# Side-chain edits in a minibinder against a YqcC family protein

The target was a YqcC family protein from Anaerobiospirillum.

Target sequence: MSKHHQHKKQHDRKAIAEHLQQLEDELHALELWGGSAKRPSDQVLAQLSPMGINEIEFHEWLEYVLVERFRELLEQELPLPDYMLVHTYAQEVYRGEWGKYRKLIGILQELDKLISIREAEQK

Starting binder sequence: MPPEEMNPEEAKAELKRLKRKMKDTEAEIERLEASGEGDEREIMNLEFLYTNYAAQYLRVLRLYKKFQ

Structure prediction before any mutation:
């Protein structure tokens, strides 16, 4: 336990970084990772609605919005959000194909758990 | 009411409710960005709330389409 501060959850930043890498690796395995060559410009990404999740393909959102945002926060040692719920969206996007996307959804589920450390999981 | 037990009228009303929630969440994010009041963490928390509503919307939309 933390030193009373240890009763307060803290992000396991190493585990988060590892699961972001697992997410990238799985997107590669599914042949969905576009890389820098296919990245929309910053101007295009800034023009999306706040999430952009309905305006580009879900796998593009994972690569160019989610992974990039978290990696930037980790690199700059900035505070992370303490609530995340993306795997339920993934389940709806890939409904009917859960066998193919089961590993991707599972990685997102673990990221949701690693990020959601506020007692808000008990809201 | 579980989404899977909705009748067509309930599903249509729920789609409208969820769309309003998504728009309200989007407007709050845009307000915070324009004012500079929210930090990146707070904005990301709202973005994930939007994602939750979007997931619910897709599920209800699928059910509604089955009635059509």
């Amino acid at each position: 336990m933390s030193k009373h501060h240890q009763h307060k959850k803290q992000h396991d930043r190493k585990a988060i970084a590892e699961h972001l890498q697992q997410l990238e690796d799985e997107l590669h395995a599914l042949e969905l990772w576009g890389g820098s060559a296919k990245r929309p410009s910053d101007q295009v990404l800034a023009q999306l609605s706040p999430m952009g999740i309905n305006e580009i393909e879900f796998h593009e959102w994972l690569e160019y919005v989610l992974v990039e945002r978290f990696r930037e926060l980790l690199e700059q040692e900035l505070p992370l959000p303490d609530y995340m719920l993306v795997h339920t969206y993934a389940q709806e996007v890939y409904r009917g194909e859960w066998g193919k996307y089961r590993k991707l959804i599972g990685i997102l589920q673990e990221l949701d758990k690693l990020i959601s450390i506020r007692e808000a999981e008990q809201k | 009411m579980p989404p899977e037990e909705m009748n067509p009228e309930e599903a249509k009303a729920e789609l409208k409710r969820l769309k309003r929630k998504m728009k309200d969440t989007e407007a709050e994010i845009e307000r915070l960005e324009a004012s500079g009041e929210g930090d990146e963490r707070e904005i990301m928390n709202l973005e994930f709330l939007y994602t939750n509503y979007a997931a619910q919307y897709l599920r209800v939309l699928r059910l509604y389409k089955k009635f059509q």

All structures and effects on binding described here were computed, and none was measured in the laboratory.

## 1. Arg41Gln and Arg62Glu

Against the starting design, our first reference, Arg41Gln with Arg62Glu was predicted to make a far poorer binder. On the binder's second helix, Arg41 had rested against target Leu80 and Pro81, while Arg62 had formed a salt bridge with target Glu92 and a hydrogen bond to its backbone. The candidate could not be placed reliably. A carboxylate facing Glu92 may have been repelled, although neither edit was tested alone.

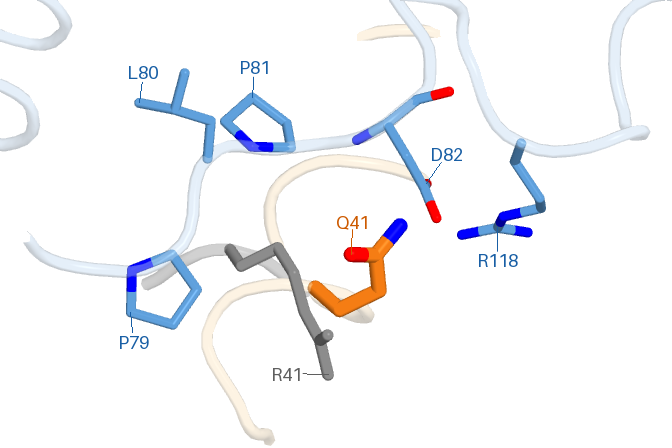
Arg41Gln overlaid on the reference pose, with the old side chain gray, the new one orange, and target Pro79, Leu80, Pro81, Asp82 and Arg118 blue. The close-ups each come from a single predicted structure, whose polar contacts are dashed; the text goes by what most predictions agree on, which may be fewer bonds.

## 2. Phe48Ile

Introducing Phe48Ile lowered predicted binding. Binder Phe48, on the second helix, had sat in a largely hydrophobic pocket made of target Leu66, Phe70, Pro81, Tyr83, Met84 and Val86. No dependable pose emerged with isoleucine. It is hydrophobic too, but its short, branched shape probably could not fill the space occupied by a flat ring.

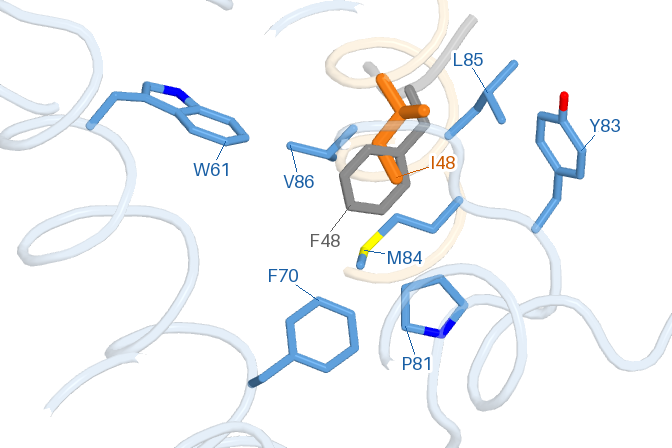
Phe48Ile among target residues including Trp61, Phe70, Pro81, Tyr83 and Val86.

## 3. Ile29Met and Phe48Trp

Ile29Met with Phe48Trp seemed to leave the computed affinity far lower. Binder Ile29, on the first helix, had only grazed target Pro50, whereas binder Phe48 had been well surrounded. I suspect that the larger indole crowded the pocket, but the candidate's position was uncertain and the methionine may have contributed.

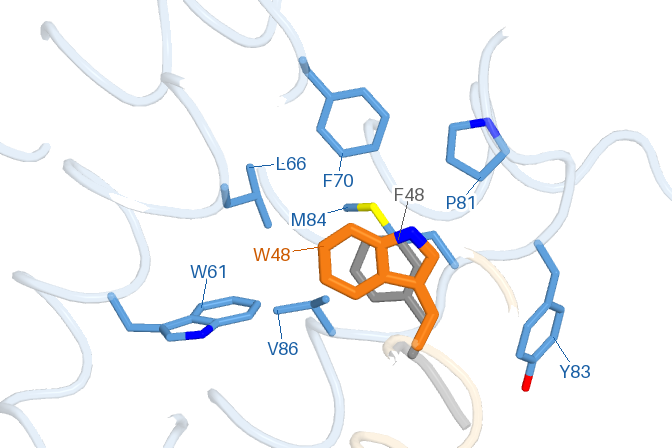
Phe48Trp with target Trp61, Leu66, Phe70, Pro81, Tyr83, Met84 and Val86.

## 4. Asn52Ile

When introduced into this binder, Asn52Ile severely impaired predicted binding. Binder Asn52, one turn beyond Phe48, had lain against target Leu85. Isoleucine might look a natural partner for leucine, yet no convincing complex resulted, and the old contact does not explain why. Branching close to the backbone may have been awkward here.

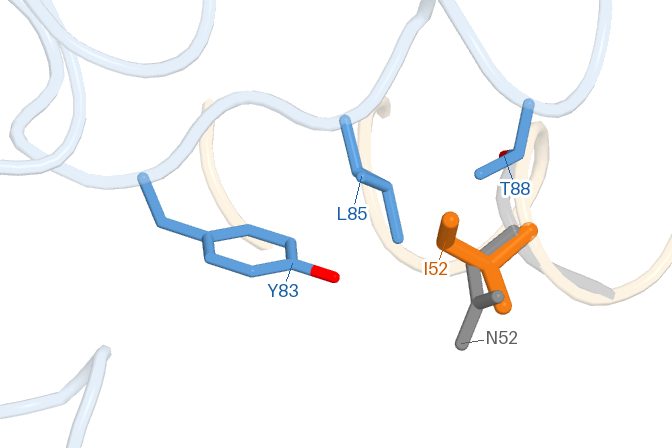
Asn52Ile superimposed on the reference pose, beside target Tyr83, Leu85 and Thr88.

## 5. Ile29Phe

With Ile29Phe, the complex was expected to form about as readily as before. The ring reached from the binder's first helix to target loop residues Pro50 and Met51, where isoleucine had hardly made contact. Meanwhile, binder Met44 lost touch with target Leu73. The gain and loss may have offset each other, and the edit was not kept.

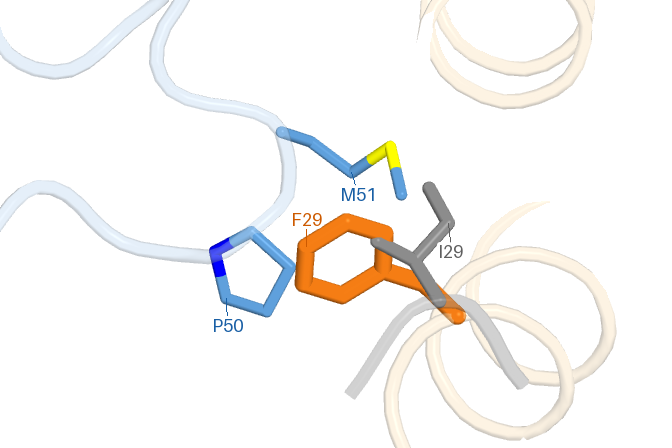
Ile29Phe next to target Pro50 and Met51.

## 6. Phe48Asp and Ala55Glu

The modelled interface after Phe48Asp and Ala55Glu was plausibly far less stable. Binder Phe48 had filled the hydrophobic pocket, and Ala55 had fitted against the target helix at Thr88 and Tyr89. The candidate had no trustworthy pose. Burying a carboxylate in place of the ring would probably be costly, and glutamate may also have been too bulky for the alanine's site.

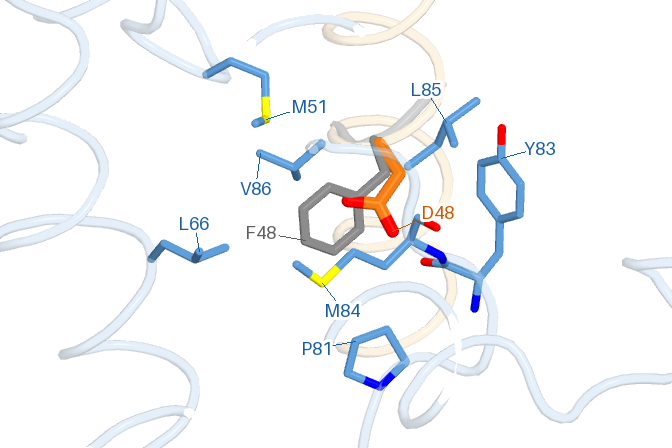
Phe48Asp laid onto the reference pose, with target residues including Leu66, Pro81, Met84 and Val86.

## 7. Ala55Ser and Arg62Asp

Compared with the reference, Ala55Ser with Arg62Asp was predicted to give a much weaker binder. Its placement was unresolved. Serine added a hydroxyl where a methyl group had met target Thr88 and Tyr89, and aspartate reversed the charge that had paired with target Glu92. Both candidates with an acid at binder position 62 had now fared badly, which suggested repulsion, though each carried another edit.

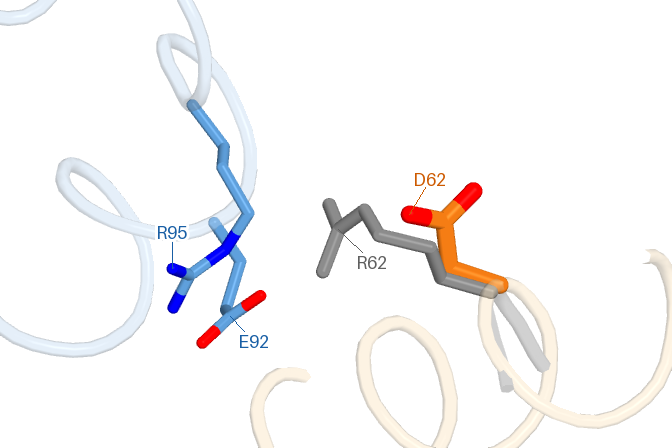
Arg62Asp overlaid on the reference pose, near target Glu92 and Arg95.

## 8. Glu40Met and Phe48Trp

Introducing Glu40Met and Phe48Trp reduced computed binding. Binder Glu40 had only brushed target Arg69 and Leu73, so the tryptophan in the pocket was again the likelier cause. The loss was smaller than when Ile29Met accompanied it, but without a reliable pose I could not trace that difference to any contact.

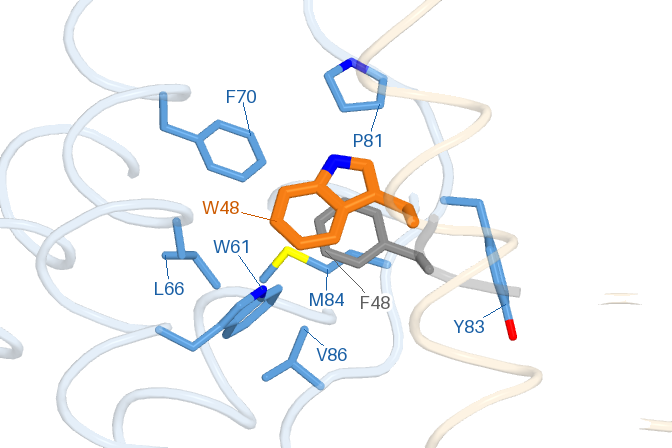
Phe48Trp amid target residues including Leu66, Phe70, Tyr83 and Met84.

## 9. Arg41Leu and Glu47Asn

Arg41Leu with Glu47Asn appeared to leave predicted affinity about where it was. Binder Leu41 retained the contacts with target Leu80 and Pro81 and added Pro79. Binder Asn47 lost the glutamate's salt bridge to target Arg69 and scarcely reached Pro50 and Met51, and binder Asn45 lost its hydrogen bond to the backbone of target Asp82. Better packing on the proline-rich loop may have balanced these losses. The starting design remained the reference.

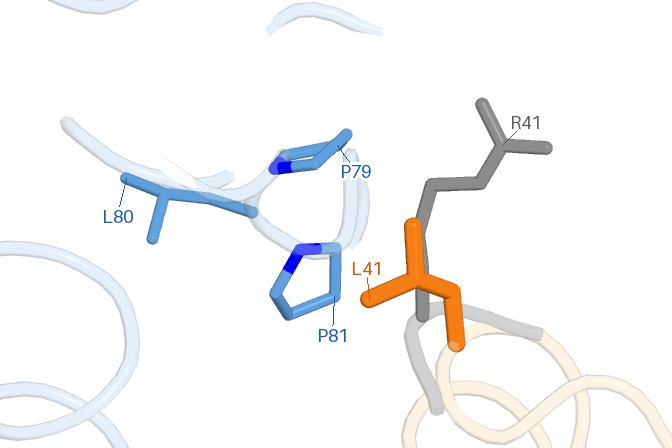
Arg41Leu beside target Pro79, Leu80 and Pro81.

## 10. Ala55Gly

In this binder, Ala55Gly had essentially no effect on modelled binding. The alanine had nestled against target Thr88 and Tyr89, while glycine only skimmed Tyr89 and Glu92. The methyl group therefore seemed to contribute little, even though alanine generally suits a helix better. The edit was not carried forward.

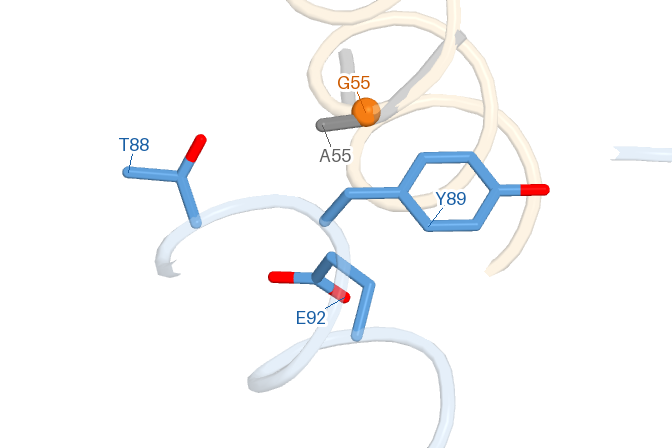
Ala55Gly with target Thr88, Tyr89 and Glu92.

## 11. Thr51Ile

Once the binder carried Thr51Ile, its complex was predicted to form far more readily. Binder Thr51, a turn from Phe48, had touched target Ile53 and Tyr89. Isoleucine kept both and also reached target Trp61. It preserves threonine's branching while replacing the hydroxyl with an ethyl group, which probably filled this hydrophobic site better and avoided burying a polar atom. This candidate became the reference.

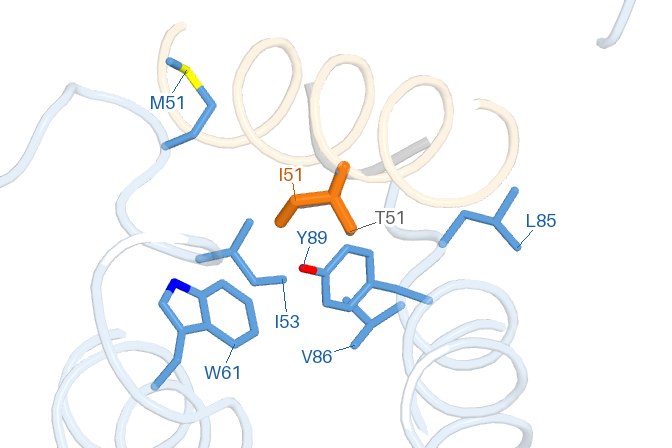
Thr51Ile among target Met51, Ile53, Trp61, Leu85, Val86 and Tyr89.

## 12. Asn52Lys and Ala54Glu

After Asn52Lys and Ala54Glu, the computed interface was plausibly more stable. Binder Lys52 still lay against target Leu85, perhaps because its unbranched chain could pack there while pointing its charge toward solvent. Binder Glu54 kept the contact with target Tyr89 and added a hydrogen bond to target Asn54. Either edit could have supplied the gain, and both entered the reference.

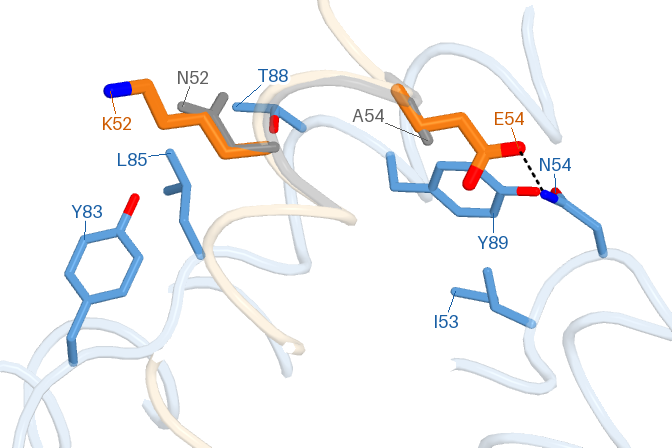
Asn52Lys and Ala54Glu with target Ile53, Asn54, Tyr83, Leu85, Thr88 and Tyr89.

## 13. Met44Leu and Ile51Arg

Against this reference, Met44Leu with Ile51Arg was predicted to leave a far poorer binder. Binder Met44 had spanned target Arg69, Phe70, Leu73 and Pro81, of which leucine retained only Arg69 and Pro81. Binder Arg51 lost target Met51 and Trp61. The pose shifted, and hydrogen bonds to target Asn54 and the Tyr83 backbone disappeared. Both the shorter reach of leucine and a charge at a hydrophobic site could have been responsible.

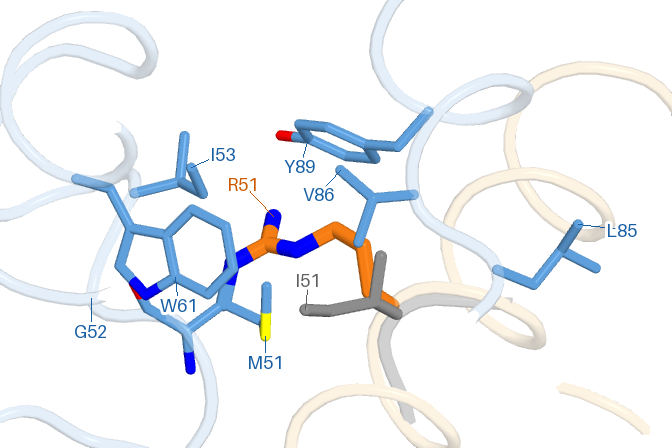
Ile51Arg with target residues including Met51, Ile53, Trp61 and Tyr89.

## 14. Met44Gln

Introducing Met44Gln sharply lowered predicted binding. The methionine, on the binder's second helix, had lain between target Pro81 and the helix bearing Phe70 and Leu73. With glutamine, the binder found no well-defined position. The two side chains are similar in length, so the likely difficulty was a polar amide in largely nonpolar surroundings.

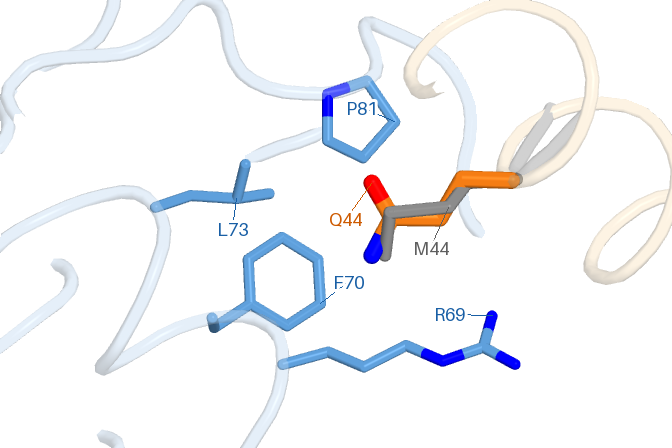
Met44Gln superimposed on the reference pose, with target Arg69, Phe70, Leu73 and Pro81.

## 15. Leu49Pro and Arg59Leu

Leu49Pro with Arg59Leu seemed to leave modelled affinity much lower. In the reference, binder Leu49 and Arg59 had made only glancing contact with target Tyr83 and Glu92, respectively, too little to explain the result. The candidate's pose was uncertain. Proline, which lacks a backbone amide hydrogen, may have distorted the helix carrying most of the interface, though it was not tested alone.

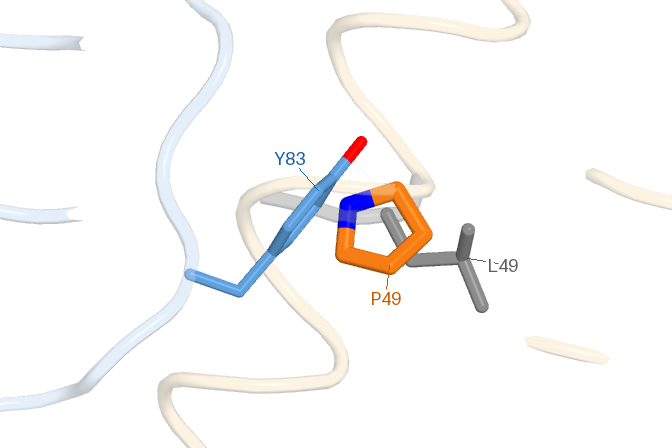
Leu49Pro laid onto the reference pose, near target Tyr83.

## 16. Arg41His

When placed in the binder, Arg41His improved predicted binding. In the reference, binder Arg41 had touched target Leu80, hydrogen-bonded to its backbone and formed a salt bridge with target Asp82. Histidine gave up the polar contacts and lay along target Pro79, Leu80 and Pro81. A compact ring probably suited the prolines, consistent with leucine's similar contacts in candidate 9. The edit joined the reference.

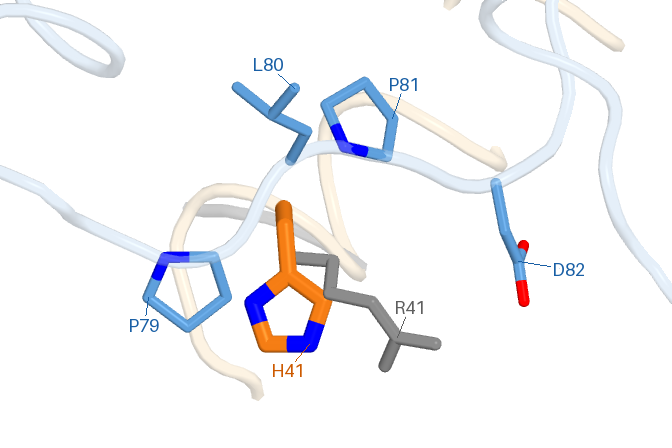
Arg41His alongside target Pro79, Leu80, Pro81 and Asp82.

## 17. Met44Gln and Glu54Ser

With Met44Gln and Glu54Ser, the complex was expected to form far less readily. No reliable pose was obtained. Serine may have been too short to keep binder Glu54's hydrogen bond to target Asn54. However, Met44Gln had already caused a large predicted loss alone, so an amide beside target Phe70 and Leu73 was probably explanation enough.

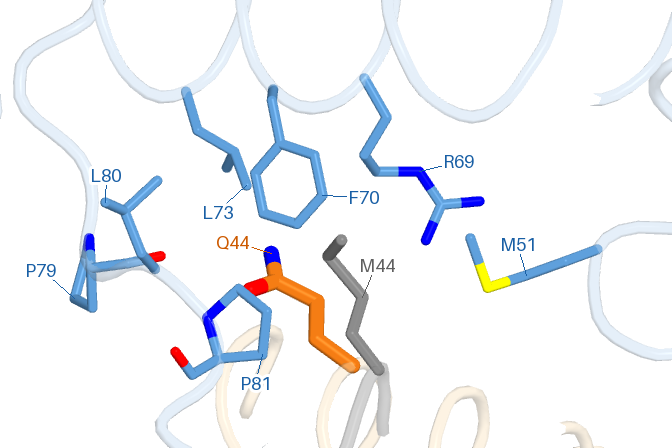
Met44Gln among target residues including Arg69, Phe70, Leu73 and Pro81.

## 18. Met44Val and Arg59His

The predicted interface after Met44Val and Arg59His was plausibly much less stable. Binder Val44 hardly reached target Arg69 and lost Phe70, Leu73 and Pro81, while binder His59 kept only a faint contact with target Glu92. Nearby, binder His41 lost target Leu80, and binder Asn45 lost its hydrogen bond to the target's Tyr83 backbone. Valine probably left a gap that loosened its neighbours, although the histidine's share was unknown.

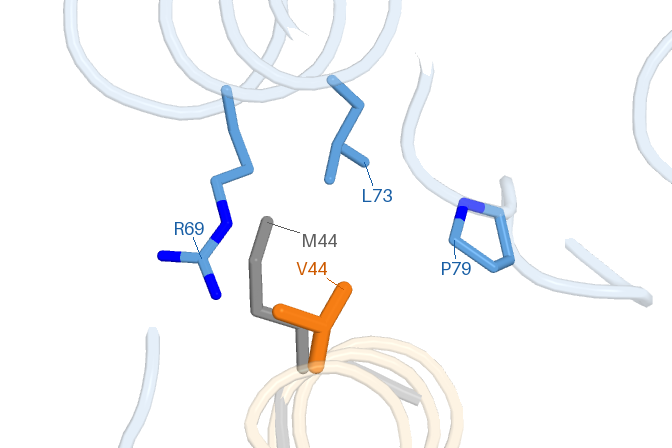
Met44Val, with the reference binder laid onto the new pose, near target Arg69, Leu73 and Pro79.

## 19. Glu47Ile and Glu54Ala

Against the reference, Glu47Ile with Glu54Ala was predicted to make a better binder. Binder Ile47 rested on target Pro50, giving up target Met51 and the salt bridge to Arg69. Binder Ala54 kept target Tyr89 but lost the hydrogen bond to Asn54. Elsewhere, binder Ile51 gained target Val86, and binder Met44 lost target Leu73.

These contacts do not readily explain a gain. The glutamates may have paid a price for shedding water that offset their polar interactions. Both edits were kept, restoring the original alanine at position 54.

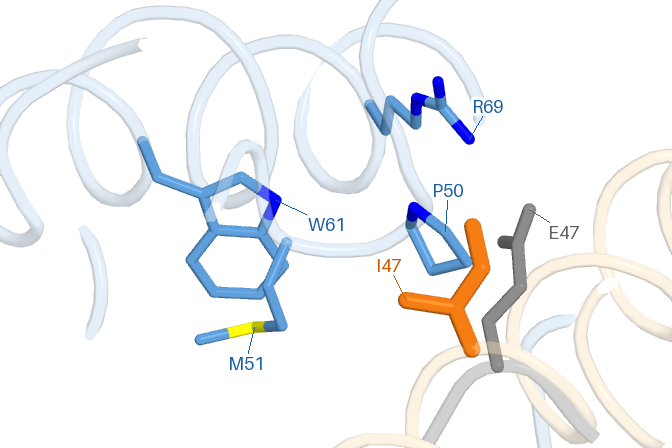
Glu47Ile with target Pro50, Met51, Trp61 and Arg69.

## The best design and what the predictions favored

Candidate 19 was the best overall, with a confidently modelled interface and far better predicted binding than the starting design. It differed from the start by Arg41His, Glu47Ile, Thr51Ile and Asn52Lys.

Final binder sequence: MPPEEMNPEEAKAELKRLKRKMKDTEAEIERLEASGEGDEHEIMNLIFLYIKYAAQYLRVLRLYKKFQ

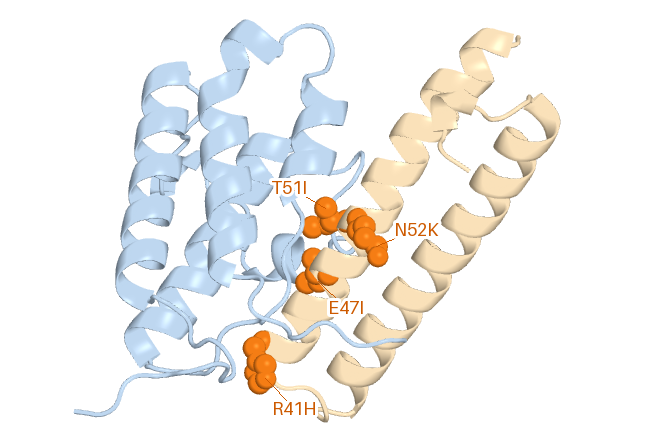
The whole final complex, with the target pale blue, the binder pale orange, and side chains that differ from the start as orange spheres.

The predictions favored a hydrophobic stripe along the binder's second helix. It consisted of a long, flexible Met44 against target Phe70 and Pro81, Phe48 in the pocket lined by target Leu66, Phe70 and Met84, and Ile51 against target Trp61, Val86 and Tyr89. Thr51Ile was the only single edit to bring a large predicted gain.

Around that stripe, they favored binder His41 on the target's Pro79 to Pro81 loop. Binder Ile47 on target Pro50 and binder Lys52 on target Leu85 also belonged to the best design, though each arrived with another edit. Binder Asn45, never varied, hydrogen-bonded to the target backbone at Asp82 and Tyr83, and binder Arg62 paired with target Glu92. The polar interactions made from binder positions 41, 47 and 54 appeared dispensable.

On the binder, the predictions argued most directly against glutamine at 44 and isoleucine at 48 or 52. On the weaker evidence of paired edits, they also disfavored shorter side chains at 44, tryptophan or aspartate at 48, arginine at 51, polar replacements at 55, an acid at 62, and proline within the binding helix.